User: My target is an ArsR-family transcriptional regulator from Acidithiobacillaceae, and my design is a 71-residue minibinder.

Target: MTEEHSDRIVARLEALASPVRLAIFRLLVEHEPEGLFSGQIAERIGQLHNGVSFHLKVLQHADLVIVHREGRFQRYRAQMPVVRSLVAYLTENCCRGTQSCTIPDESESSAAATASAAPPR

Starting design: SADLRRDRRRLLRVYRILSRQVPLFEEDNGARVAESGEPTPDTRAWAELISLGAIIVERVGQIIRAIEALQ

Folding the sequences together gives this model.
Amino acid sequence: MTEEHSDRIVARLEALASPVRLAIFRLLVEHEPEGLFSGQIAERIGQLHNGVSFHLKVLQHADLVIVHREGRFQRYRAQMPVVRSLVAYLTENCCRGTQSCTIPDESESSAAATASAAPPR
Amino acid sequence: SADLRRDRRRLLRVYRILSRQVPLFEEDNGARVAESGEPTPDTRAWAELISLGAIIVERVGQIIRAIEALQ
């Protein structure tokens, strides 16, 4: 169950805020619905298995991936609905909670929509 | 309050990393589409993730500014 508690939301954002974890997550999205074993993930992204296992635990604790035990191996799958829910929360609840933000949709969505080829970052 | 300052610092770190990484993934996905000559199921799934990432960066930036306005 998703809650409005800001610490949980920030923790999910922090889990995605890593080049390695983003690469892992992309790879798992590519391999839906089967997912991949942790050893396959390490091999494909060119990282040490222990390092990948650490990152997978971070993603799992944030509920961004789910693990299934298959014998002595663990298969990981991306949970895209969690990312969609995170975006929905940030879009709709920005001004309601402890964030006390301004109206989120002034001109920023239209500016993003008009970004041309090769937007600056 | 101390809680808002802590949340702002964590969100600022998130913002800095994602605002750099999301465009890099967008460039990589575009290169893959150009190389294959058309979108594939993989590049479409990545396109959704990239689009969601861009929204996250925008909204996190807005939240940071809102917190700063309260301080």

How does it sit?

Expert: Binder helix 1 runs along the target from V10 through A17 to L22, with salt bridges at either end. Helix 2 covers target F25, R26, E30 and a largely hydrophobic stretch from M80 to L90. All structures here are predicted, and the binding verdicts are computed from them, not measured.

User: Binder L11 rests on target V10. Evaluate L11F: better binder, worse binder, or equivalent?

Expert: A far worse binder, by prediction. The mutant has no reliable placement, so its contacts cannot explain why. The rigid ring may be too bulky here.

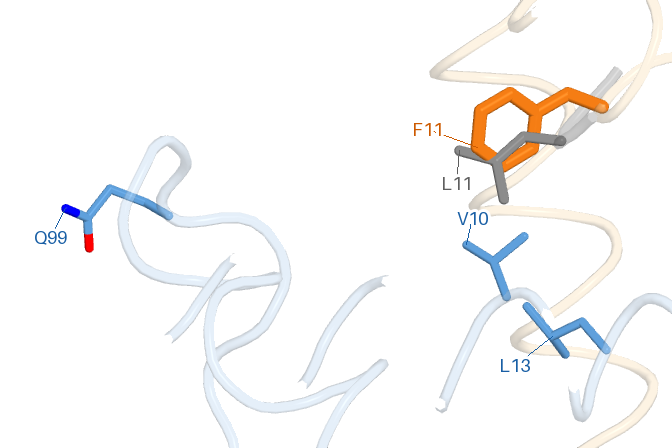
L11F, with the old side chain gray, the new one orange, and target V10, L13 and Q99 blue. The close-ups each come from a single predicted structure, whose polar contacts are dashed; the text goes by what most predictions agree on, which may be fewer bonds.

User: Binder D28 pairs with target R26, A45 grazes target V29, and L52 lies against target V83, R84 and V87. Do D28E, A45R and L52E together favor binding or disfavor it?

Expert: They strongly disfavor it in the model. E28 keeps the salt bridge and R45 hydrogen-bonds to the backbone of target V29, but the binder shifts and D42 leaves target E30. E52 puts a charge against hydrophobic target V83 and V87, a likely cost, though no swap is isolated.

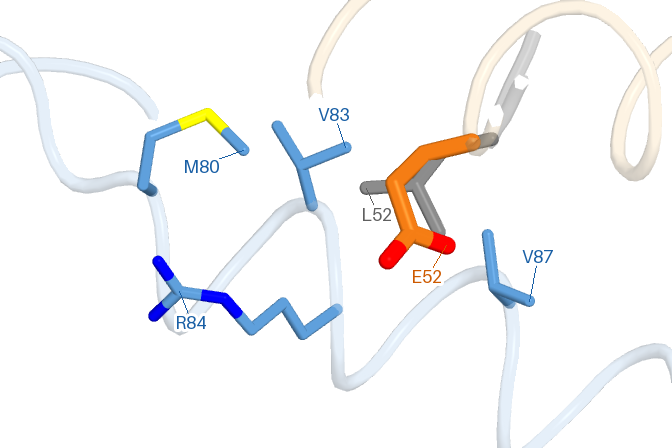
L52E beside target M80, V83, R84 and V87.

User: Binder R32 salt-bridges target E30, W46 covers target R26 and E30, and E48 touches target M80 while pairing with target R84. Do R32Y, W46R and E48L push affinity up or down?

Expert: Predicted affinity goes far down. Y32 and R46 find no stable partner, and L48 meets target V87 and T91 as the binder moves. Giving up two salt bridges and an aromatic contact at once probably loosens the fit.

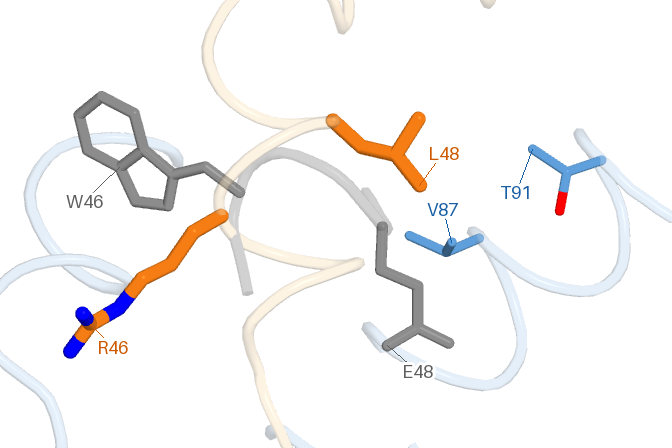
E48L and W46R with target V87 and T91, the old binder overlaid on the new pose.

User: Binder F25 leans on target L22 and R26. F25N: good idea or bad idea for binding?

Expert: Bad idea; predicted binding drops sharply, and no dependable pose emerges. Short, polar asparagine probably cannot cover the leucine and the arginine's hydrocarbon stem.

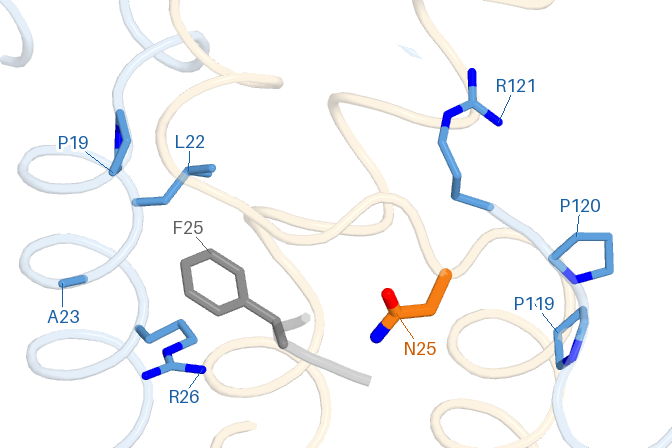
F25N overlaid on the earlier pose, with target residues including P19, L22, A23 and R26.

User: Binder L18 sits against target A17 and L22. True or false: L18T would favor binding.

Expert: False; it is predicted to disfavor binding heavily. The mutant cannot be placed with confidence. Threonine is shorter and more polar, and may leave this hydrophobic spot underfilled.

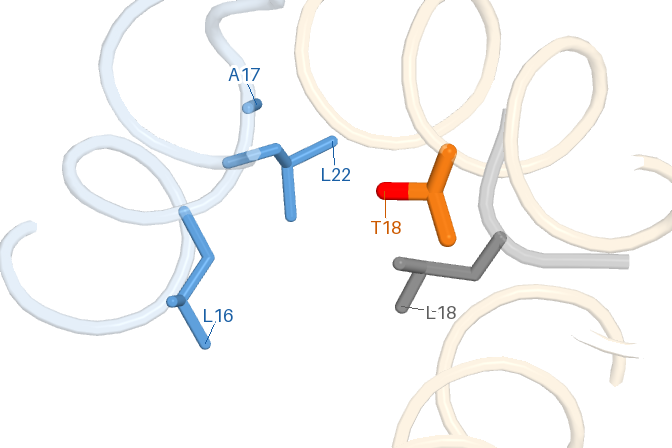
L18T near target L16, A17 and L22.

User: Back to binder F25, on target L22 and R26. Is F25M better, worse, or equivalent?

Expert: A better binder in the prediction, so this mutant becomes the current lead. M25 lies along target R26 and adds no partner, leaving the gain unexplained by contacts alone. Perhaps a flexible chain fits more easily than the ring while keeping the nonpolar reach asparagine lacks.

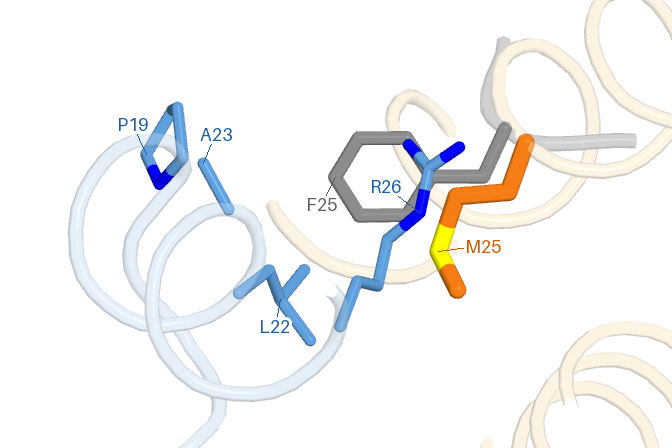
F25M beside target P19, L22, A23 and R26.

User: In the current lead, L11 brushes target V10 and L13, and D42 touches the similarly charged target E30. Do L11K and D42G favor binding or disfavor it?

Expert: They are expected to disfavor it greatly, and the binding mode becomes uncertain. Lysine brings charge near a hydrophobic patch and glycine can destabilize a helix, so either could be responsible.

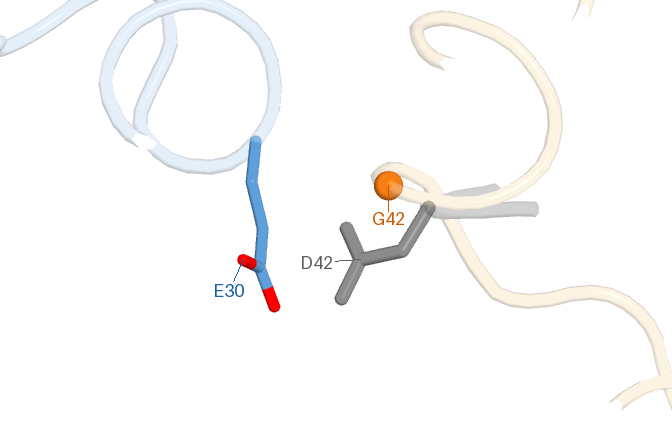
D42G overlaid on the earlier pose, with target E30.

User: Binder L18 now rests on target A17. Does L18F push affinity up or down?

Expert: Far down, as modelled. F18 reaches target L16, A17 and L22, but the binder shifts and its I56 trades target V87 for L13. The ring may wedge the helices out of position. With threonine also faring poorly, leucine's size and shape seem to matter.

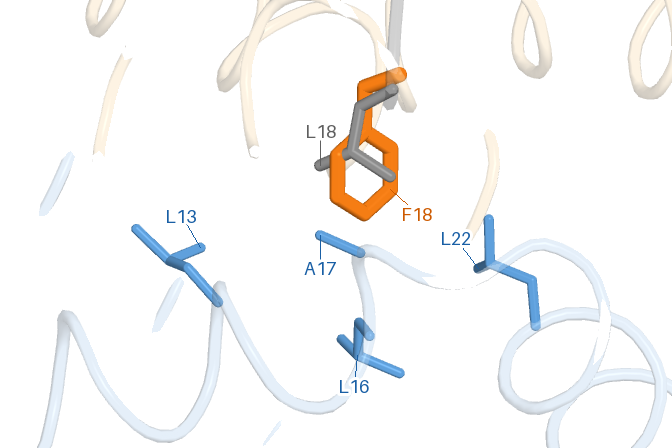
L18F among target L13, L16, A17 and L22.

User: Binder Q21 contacts target P19 and L22, M25 meets target R26, and L49 meets target F25 and R26. Q21W, M25S and L49Y: good idea or bad?

Expert: Bad idea; computed binding falls steeply. In an altered pose, W21 touches target L16 and L22, Y49 adds target V29, and S25 has no lasting contact. The short serine echoes F25N, but the two larger rings could also be at fault.

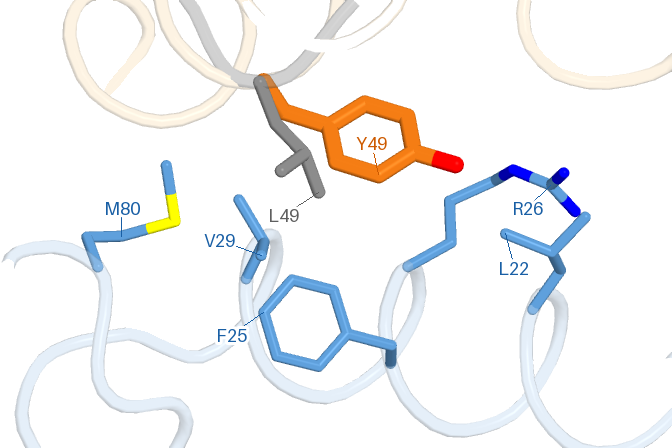
L49Y with target L22, F25, R26, V29 and M80, the old binder overlaid on the new pose.

User: Binder D42 still sits against acidic target E30. True or false: relative to the current lead, D42N would favor binding.

Expert: False; predicted binding is about the same, so D42 stays. N42 only skims target E30, and reduced repulsion may be offset by reduced contact.

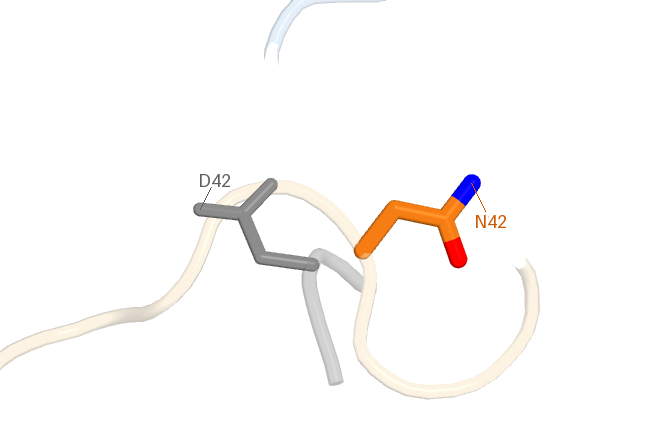
D42N, the old binder overlaid on the new pose, with no target residue near enough to draw.

User: Binder V14 nestles among target L13, E14 and A17. Evaluate V14I: better, worse, or equivalent?

Expert: Roughly equivalent in the model, and it is not kept. I14 has the same partners, while binder R10 loses its packing against target E14. The extra carbon seems tolerated without adding much.

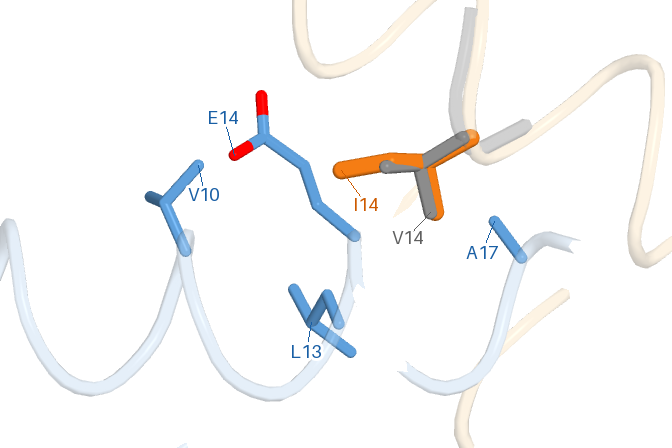
V14I with target V10, L13, E14 and A17.

User: Binder I56 touches target V87 and L90. Does I56L favor binding or disfavor it?

Expert: Neither, the prediction suggests, so I56 remains. L56 meets target L13, L86 and V87, apparently exchanging one set of hydrophobic contacts for a comparable one.

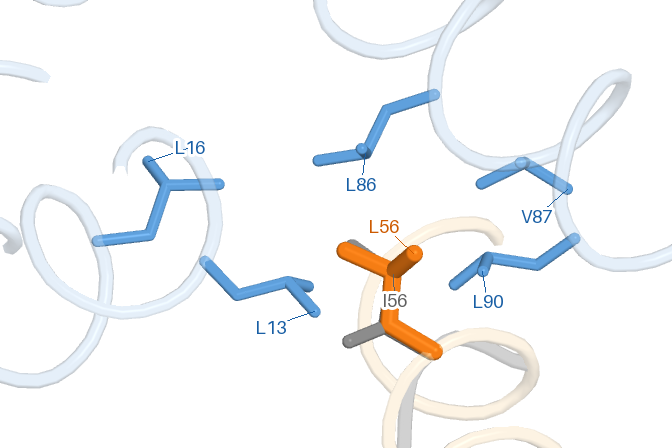
I56L among target L13, L16, L86, V87 and L90.

User: Binder R10 salt-bridges target D7 and E14 and lies on target V10. D42 touches target E30, and L52 touches target V83 and V87. Do R10K, D42E and L52I send affinity up or down?

Expert: Down, by a large predicted margin. K10 still touches target V10 and E14 but makes neither salt bridge, while E42 and I52 keep their neighbors. The binder shifts, taking M25 and L49 off target R26. Losing arginine's broad, forked tip is a plausible cause, though the other swaps may contribute.

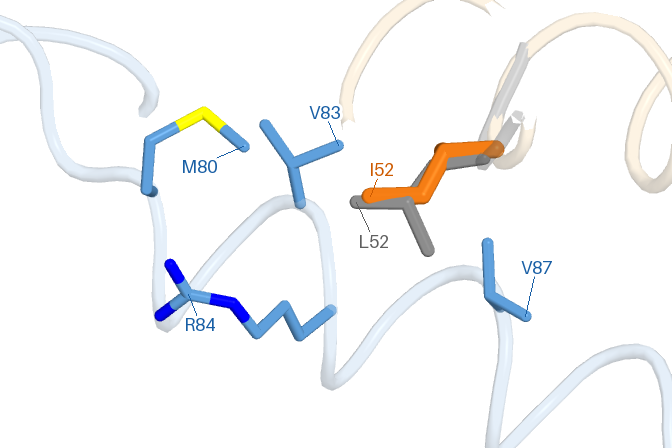
L52I with target M80, V83, R84 and V87, the old binder overlaid on the new pose.

User: Binder D3 is near target E3, while binder D7 and Y15 have no consistent target contact. D3Y, D7L and Y15Q: good idea or bad?

Expert: Good idea; predicted affinity rises, and all three join M25 in the current lead. Y3 lies against target E3, L7 grazes target V10, and Q15 stays unengaged. Replacing a repulsion between acids with a packing contact may help, but the credit cannot be divided.

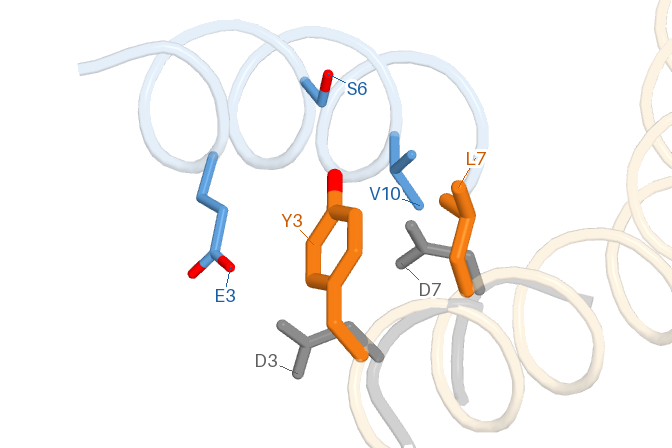
D3Y and D7L beside target E3, S6 and V10.

User: Binder D42 abuts target E30, and W46 covers target R26 and E30. True or false: D42A with W46S would favor binding.

Expert: True, as predicted, and both enter the current lead. S46 hydrogen-bonds to target R26 and E30, and A42 touches that glutamate without repelling it. Binder I17 gains target S18, and A45 gains target V29. Smaller side chains may let the helix settle closer. Since D42N changes little, removing the charge is probably not the whole explanation.

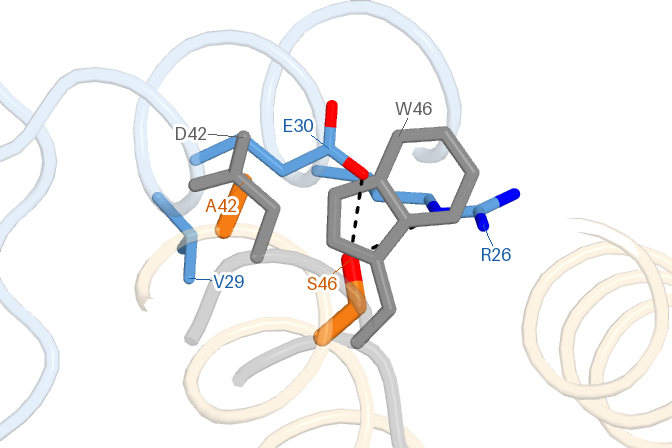
W46S and D42A with target R26, V29 and E30.

User: Binder A54 has no regular target partner, and Q62 just reaches target C94. Evaluate A54S with Q62H: better, worse, or equivalent?

Expert: About equivalent by prediction, so neither is kept. S54 remains unengaged and H62 only brushes target C94, which suggests both are peripheral.

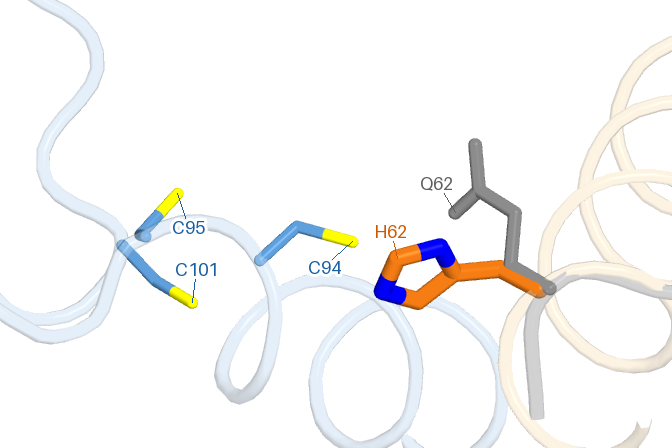
Q62H near target C94, C95 and C101.

User: Which design ranks highest, and what does this target want?

Expert: The best carries D3Y, D7L, Y15Q, F25M, D42A and W46S. It has a confidently modelled interface and is predicted to bind far better than the start.

Final design: SAYLRRLRRRLLRVQRILSRQVPLMEEDNGARVAESGEPTPATRASAELISLGAIIVERVGQIIRAIEALQ

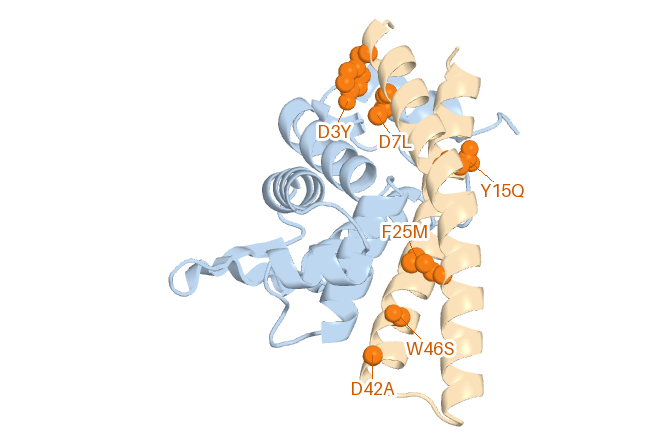
The final complex, with the target pale blue, the binder pale orange and side chains changed from the start as orange spheres.

The predictions favor a core of medium-sized nonpolar side chains on the binder: L11, V14, I17, L18 and M25 on helix 1, and L49, L52, I55 and I56 on helix 2. Isoleucine at 14 or leucine at 56 does about as well. Around that core, they favor complementary charges, with R10 facing target D7 and E14, D28 facing target R26, R32 facing target E30, and E48 facing target R84. They also favor the small pair A42 and S46 by target E30, and Y3 by target E3, though these are only assessed in combinations.

The predictions argue against phenylalanine at binder positions 11 and 18, and against short polar residues at 18 and 25. Less certainly, because several swaps come together, they disfavor a charge at 52 and the loss of the flanking salt bridges. Extra contacts from a larger side chain bring no predicted benefit here when the binder is displaced along with them.